Mutations in a minibinder against a putative NUDIX hydrolase

The target is a putative NUDIX hydrolase from Nitrososphaeria.

Target sequence: MISEKEFIELVLEKSNSLEYFKNIDLTAKGEFKSEQSSVLVIIHFNHEYNPTVIFTKRSSNLRNHAGEISFPGGRVSNQDSSIIETAIRETYEEIGLSIQKEKIFGSLAPTNTYTTKILIYPFIVILGKISFPLEPNEEVEQVIEIPLEILRDSMTIDEDHSSRENKMFKFNVDGYLIWGATARILKNLLDMIYAH

Starting binder sequence: MDEVIRRYQELIKELEKLVKETKDEDLRIFLKKFIKFIRVLIKRYPFLLRKFPGDEEMLEKIRRKGLKLASEIAEFIEKLKKAVKEKNQ

Modelled complex:
């Protein structure tokens, strides 16, 4: 069992705060061709010793990735002053949750999909109790909250999307399927917290 | 003033000099975003200290981690100095 304070300590010890900036090629223009996205990996402690992760289920009405489960977040917009601001803005728009930058305690390795050049930057947010209901917008069908232990215990190999050199994972919880880039980010989070 | 905060403020001053020196607009935009990131670290540090009141072992870990990150940023700034020089040629 792990408390909010112990969880913060683990994240501070194990995450790479400079990952985004180190990955930019300062001498070449290649990085400017990739679309960039950021997400908030939000863990809250509404119950002590029960870290719980927030996901969104995309609306069935969307052109792309309809019905997919992902972390709150989205693509960089011209109005964003930083990649962190993108994740904060998109999270507020999608589920009505306002995140202060000071609650971002770390990051996970950037992740892309195999078929696109979109690079996703995940930032770890640790919250205590959330005292008001989350409000999905028209792009979000549902806000999904799953205890981290349940996610850990649900992990299996995604045989349909794996190769010998590139093992992929999936998570099946209560009829929700988490796969693709979201599952890779979640695997990295679980490794940070549980694997040693 | 706390030593961790002082170190981050010194790093911002170095980056502000690079913002003025660079002729490359893409690099200038990157440098400005990096400064904003360091300002978030300055705001986050006292918040972290308040999460562990009276826990002297944890407070020392937070201080040490903050100084280590400042050193990593300083090393990265040396790479940024080279990039400014190269792009200005």
């Amino acid at each position: 069992m792990i408390s909010e304070k112990e969880f913060i300590e683990l994240v501070l010890e194990k995450s790479n705060s400079l990952e985004y900036f180190k990955n930019i090629d300062l001498t070449a223009k290649g990085e400017f061709k990739s679309e960039q996205s950021s997400v908030l990996v939000i863990i809250h402690f509404n119950h002590e010793y029960n870290p719980t992760v927030i996901f969104t289920k995309r609306s069935s009405n969307l052109r792309n990735h309809a019905g997919e489960i992902s972390f709150p977040g989205g693509r960089v917009s011209n109005q964003d002053s930083s990649i962190i601001e993108t994740a904060i803005r998109e999270t507020y728009e999608e589920i009505g949750l306002s995140i202060q930058k000071e609650k971002i305690f770390g990051s996970l390795a950037p992740t892309n999909t195999y078929t696109t050049k979109i690079l996703i930057y995940p930032f770890i947010v640790i919250l205590g109790k959330i005292s008001f209901p989350l409000e999905p917008n028209e792009e979000v069908e549902q806000v999904i909250e799953i205890p981290l232990e349940i996610l850990r215990d649900s992990m299996t190999i995604d045989e349909d999307h794996s190769s010998r050199e590139n093992k992929m994972f999936k998570f099946n919880v209560d009829g929700y399927l988490i796969w693709g880039a979201t599952a890779r980010i979640l695997k990295n989070l679980l490794d940070m917290i549980y694997a040693h | 003033m706390d030593e961790v905060i002082r170190r981050y403020q010194e790093l911002i001053k170095e980056l502000e000099k690079l913002v003025k020196e660079t002729k490359d607009e893409d690099l200038r935009i990157f440098l400005k975003k990096f400064i904003k990131f360091i300002r978030v670290l300055i705001k986050r540090y006292p918040f972290l200290l308040r999460k562990f009141p009276g826990d002297e072992e944890m407070l020392e870990k937070i201080r040490r981690k903050g100084l280590k990150l400042a050193s990593e940023i300083a090393e990265f700034i040396e790479k940024l100095k080279k990039a400014v020089k190269e792009k200005n040629q």

All structures and binding outcomes here are computed predictions, not measurements.

The first candidate changes K to R at position 65, in binder helix 3, where the lysine hydrogen-bonds to the backbone of target L12. Compared with the starting design, the variant is predicted to bind more tightly, and the mutation is kept. The arginine lies against target L12 and E13 and forms a salt bridge with E13. A closer fit to this target helix may help, although no single contact is clearly responsible.

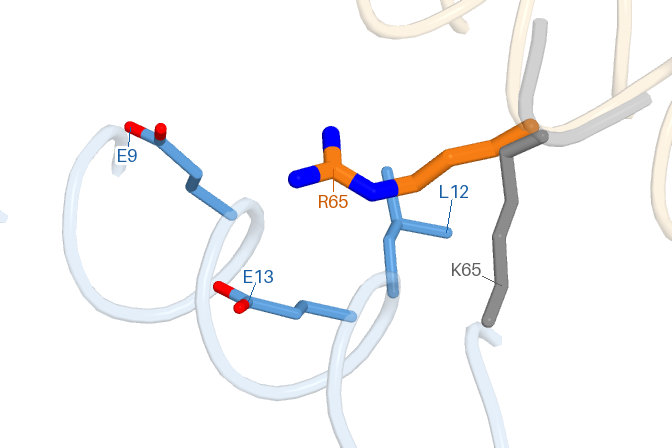
K to R at position 65, with the old side chain in gray, the new one in orange and target E9, L12 and E13 in blue. The close-ups each come from a single predicted structure, whose polar contacts are dashed; a bond that most other predictions lack is treated as absent in the text.

The next candidate changes K to W at position 51, in helix 2, and K to N at position 61, in helix 3. Binder K51 forms a salt bridge with target E4 and touches I8, while binder K61 pairs with target E9. The predicted result is a large loss for binding, and neither mutation is kept. The binder cannot be placed reliably, so its new contacts are unknown. Removing positive charges opposite the target's glutamates is a plausible cause, but the two effects cannot be separated.

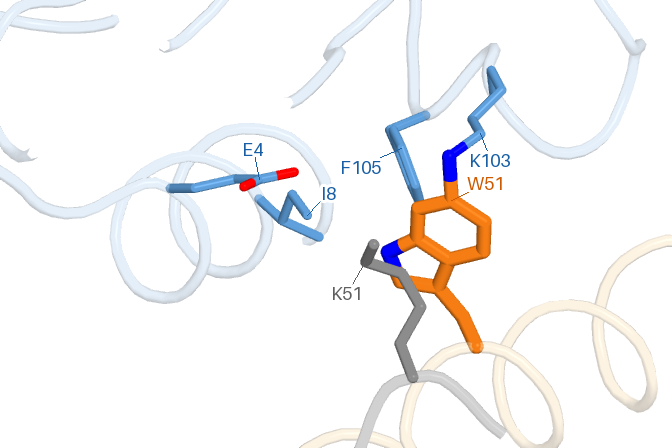
K to W at position 51, with target E4, I8, K103 and F105.

Another candidate combines R to K at position 44, in helix 2, with E to Y at position 72, in helix 3. Binder R44 rests on target E102 and F105 and hydrogen-bonds to the F105 backbone, while binder E72 only grazes target L18. With these mutations, the interface is expected to become far weaker, and both are dropped. No dependable bound structure emerges to show which is responsible.

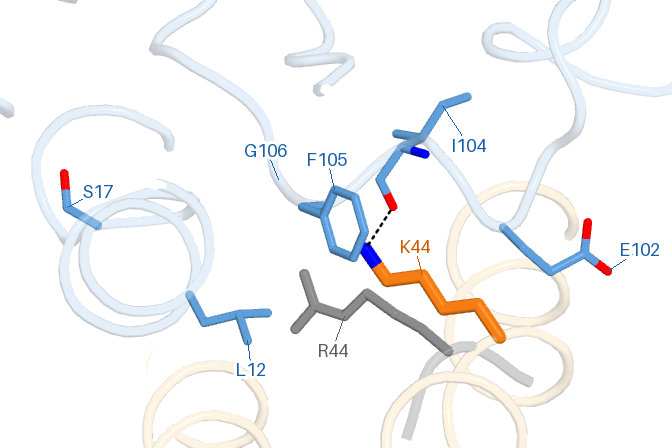
R to K at position 44, with target L12, S17, E102, I104, F105 and G106.

R to K at position 44 is then paired with K to Y at position 36, also in helix 2, where the lysine touches target S81. The prediction places this candidate far below the best design so far, and it is discarded. The tyrosine contacts target S82, I84 and K101 and hydrogen-bonds to E85. Binder K44 still meets target E102 and F105 but lacks the backbone hydrogen bond. Elsewhere, binder D55 loses its salt bridge to target K5, and binder K87 gains a hydrogen bond to the backbone of target A28. Both candidates carrying K44 fare poorly, suggesting that arginine's guanidinium group matters, although neither isolates it.

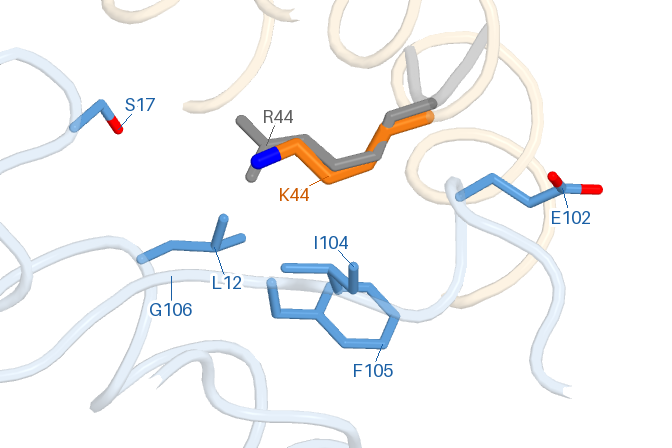
R to K at position 44, shown beside target L12, S17, E102, I104, F105 and G106.

The following candidate changes K to Y at position 43 and F to M at position 47, both in helix 2. The lysine touches target E102, and the phenylalanine lies across target E102, K103 and F105. This binder is predicted to hold the target more loosely and is not retained. The tyrosine hydrogen-bonds to target K101, while the methionine reaches only target K101 and E102. Binder K36, V40 and R44 lose contacts, and binder K51 approaches the like-charged target K103. Lost aromatic packing and a shifted fit may both contribute.

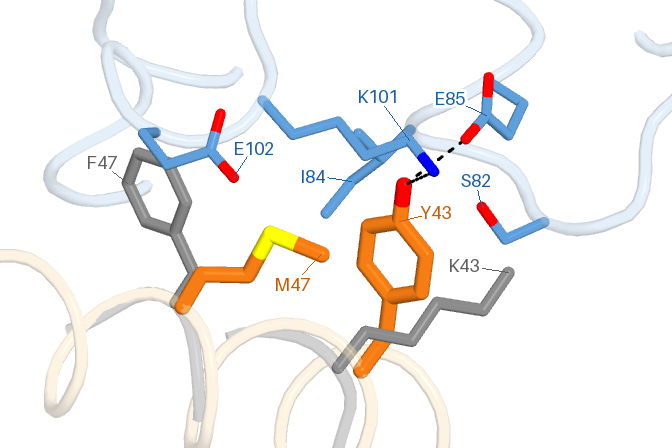
F to M at position 47 and K to Y at position 43, with the old binder overlaid on the new pose beside target S82, I84, E85, K101 and E102.

In helix 1, L to N at position 11 replaces a residue with no persistent target contact. The variant and the best design so far are predicted to bind about equally, and the leucine stays. The asparagine makes no lasting contact either, which probably explains the tolerance. Binder R65 loses its packing against target L12 at no evident cost.

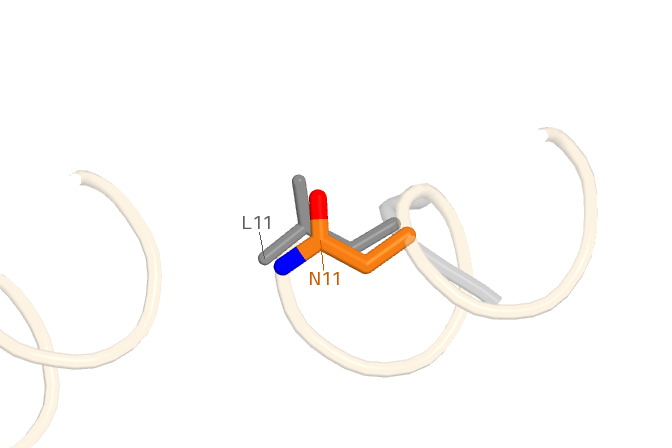
L to N at position 11, with no target residue near enough to draw.

K to R at position 36 replaces the lysine that touches target S81. In the model, this makes little difference to binding, and it is not adopted. The arginine hydrogen-bonds to the backbone of target S81, apparently trading one modest contact for another.

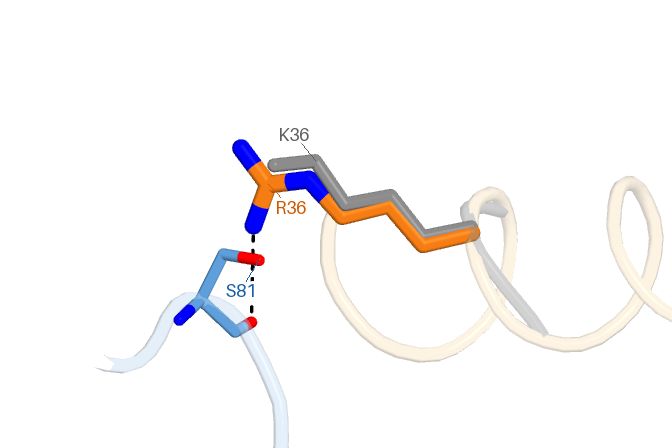
K to R at position 36, with target S81.

The next candidate changes K to E at position 36, beside target S81, and K to R at position 51, where the lysine contacts target E4 and I8. The interface is expected to become neither stronger nor weaker, so both lysines remain. The glutamate only brushes target S81, and the arginine preserves the salt bridge to target E4. This suggests that either positive side chain serves at position 51 and that binder K36 contributes little.

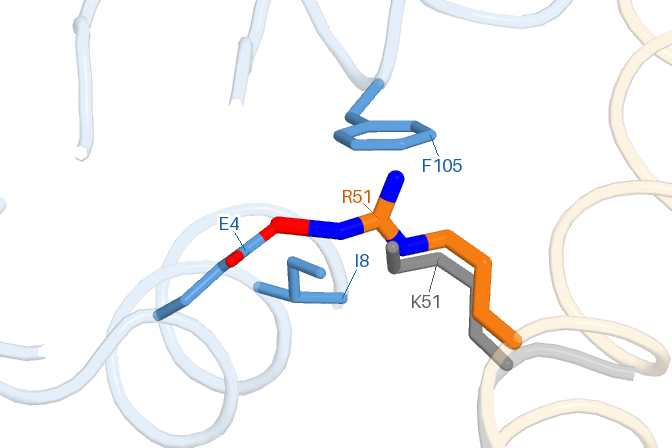
K to R at position 51, with target E4, I8 and F105.

V to L at position 40, in helix 2, comes together with R to Q at position 65. The valine touches target K101, and the arginine contacts target L12 and E13. The prediction puts this candidate level with the best design so far, which is retained. The leucine still meets target K101, and the glutamine lies against target L12 without a salt bridge. That bridge may be dispensable, unless the mutations offset each other.

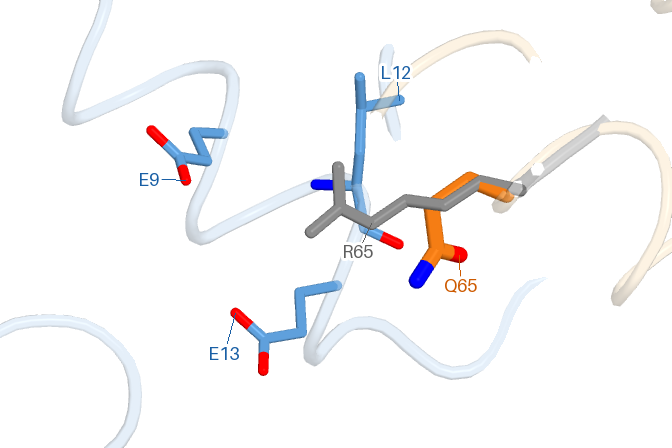
R to Q at position 65, with target E9, L12 and E13.

A further candidate changes K to Y at position 36 and V to I at position 40, where the old residues touch target S81 and K101, respectively. This binder is predicted to grip the target more tightly, and both mutations are carried forward. The tyrosine packs against target S82, E85 and K101 and hydrogen-bonds to E85 and K101. The isoleucine reaches target I84 as well as K101. Together they probably cover this partly nonpolar patch more fully, though neither can be credited alone.

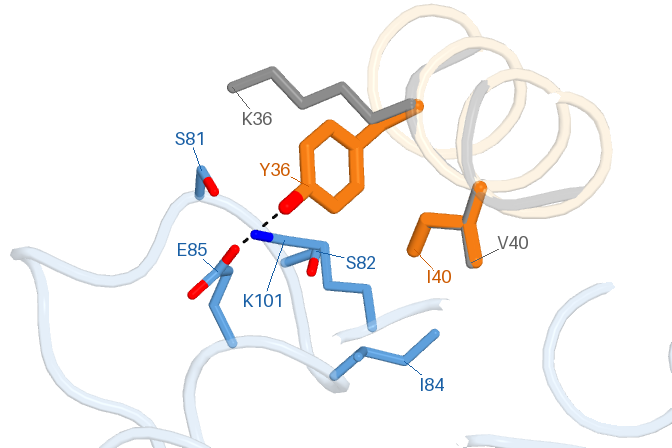
K to Y at position 36 and V to I at position 40, with target S81, S82, I84, E85 and K101.

K to D at position 33, in helix 2, replaces a lysine in only glancing contact with target F21, D80 and S81. Against the best design so far, the variant has tighter predicted binding, and it is kept. The aspartate fits against target Y20, F21 and S82 and hydrogen-bonds to Y20 and the I83 backbone. Binder Y36 and F37 gain contact with target I84, while binder D26 loses a hydrogen bond to the backbone of target G30. The short carboxylate likely suits this site because it accepts hydrogen bonds, which a lysine side chain cannot.

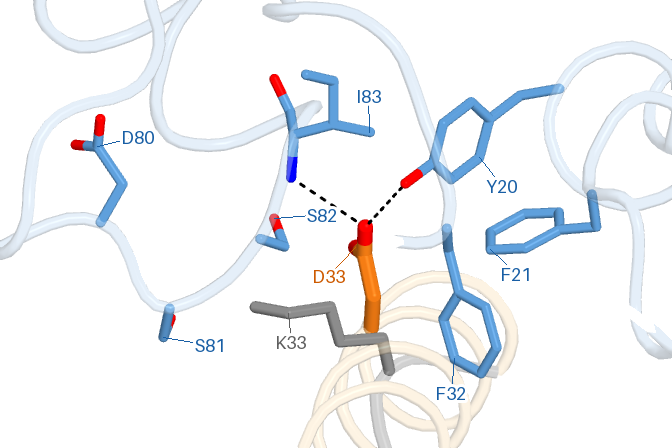
K to D at position 33, with target Y20, F21, F32, D80, S81, S82 and I83.

L to N at position 41 alters a helix 2 residue that has no consistent contact with the target. The computed effect is a loss for binding, so the leucine stays. The asparagine does not engage the target either, and binder L69 loses contact with target S17. Direct contacts do not explain the result, but the leucine may support the packing of the binder's own helices.

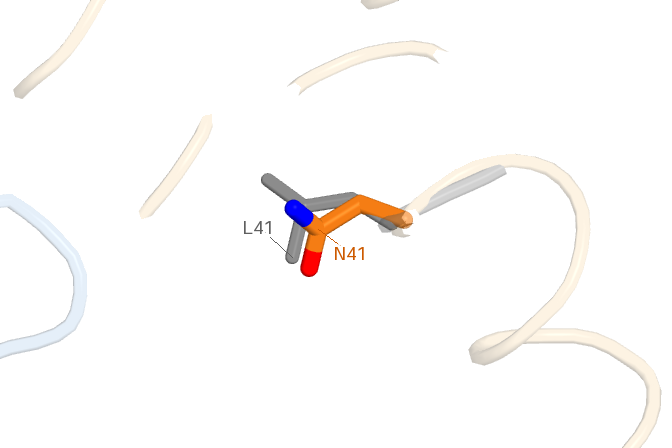
L to N at position 41, with no target residue close enough to show.

K to L at position 43 replaces a lysine that now only skims target E102. The modelled interface stays about as strong, and the mutation is not adopted. The leucine rests against target K101, a contact that appears to add little.

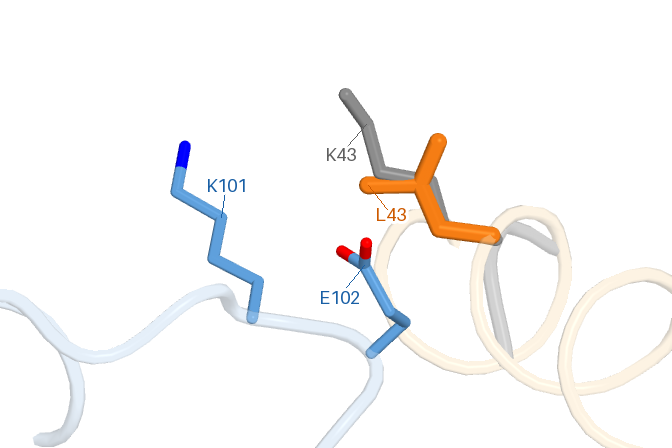
K to L at position 43, with target K101 and E102.

I to W at position 40 replaces the isoleucine lying against target I84 and K101. The prediction places this candidate far below the best design so far, and the isoleucine remains. The tryptophan keeps those partners, reaches target I104 and hydrogen-bonds to the K101 backbone, while binder K43 gains contact with target E102. However, binder D33, Y36 and F37 lose interactions with target I83, K101 and I84, respectively. Since valine, leucine and isoleucine are all accommodated, the bulky ring probably pushes its neighbors off the target.

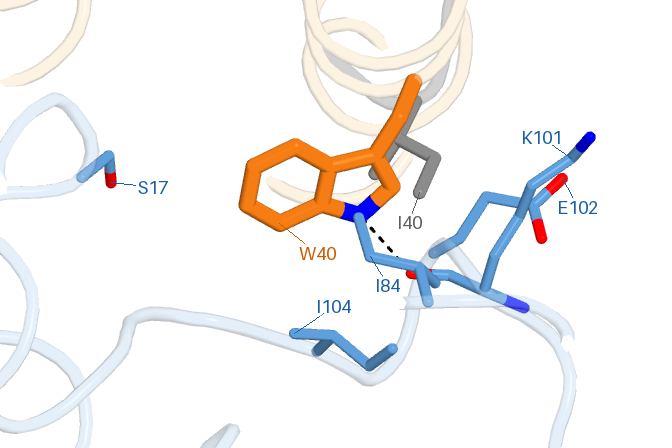
I to W at position 40, with target S17, I84, K101, E102 and I104.

Y to Q at position 36 replaces the tyrosine that contacts target S82, I84 and K101 and hydrogen-bonds to K101. This binder is predicted to hold the target more loosely, and the tyrosine stays. The glutamine scarcely reaches target S82, binder D33 loses its hydrogen bond to target I83, and binder F37 parts from target I84. This single mutation supports a role for the tyrosine itself, whose ring may also steady neighboring contacts.

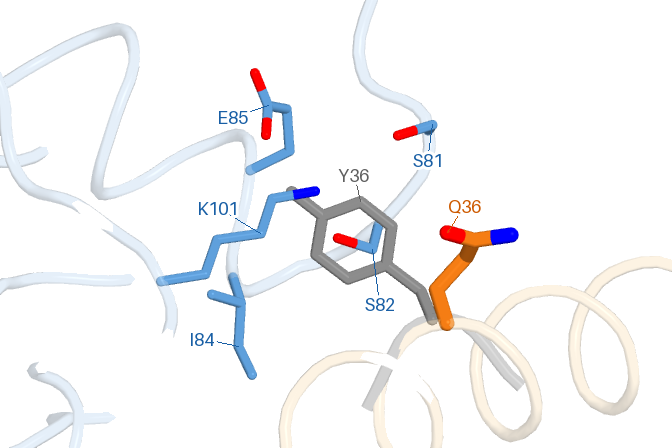
Y to Q at position 36, with target S81, S82, I84, E85 and K101.

The best design overall carries K to D at position 33, K to Y at position 36, V to I at position 40 and K to R at position 65. It is predicted to bind far better than the starting design, with a confidently modelled interface.

Final binder sequence: MDEVIRRYQELIKELEKLVKETKDEDLRIFLKDFIYFIRILIKRYPFLLRKFPGDEEMLEKIRRRGLKLASEIAEFIEKLKKAVKEKNQ

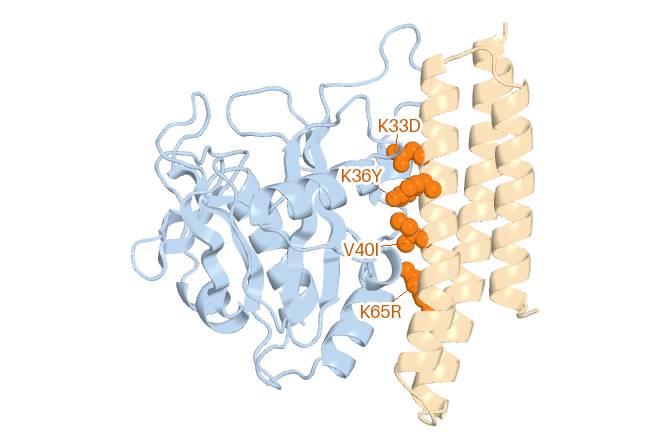
The final complex, with the target in pale blue, the binder in pale orange and the side chains that differ from the start as orange spheres.

The predictions favor a binder that presents helices 2 and 3 to this target. Binder F30, F34, F37, L69, I73, F76 and L80 cover the nonpolar surface around target L18, F21 and L26, although none is varied here. Beside them, the favored side chains are a short hydrogen-bond acceptor at position 33 for target Y20 and I83, a tyrosine at 36, and a medium-sized aliphatic residue at 40 for target I84 and K101. Paired mutations suggest, less firmly, keeping arginine at 44 and an aromatic ring at 47 against target F105, and positive charges at 51 and 61 opposite target E4 and E9. Arginine at 65 gives an early predicted gain but is not among the final contacts, and positions 11 and 43 tolerate the single mutations tried. The predictions disfavor tryptophan at 40, glutamine in place of the tyrosine at 36, and asparagine at 41, even though that position has no steady hold on the target.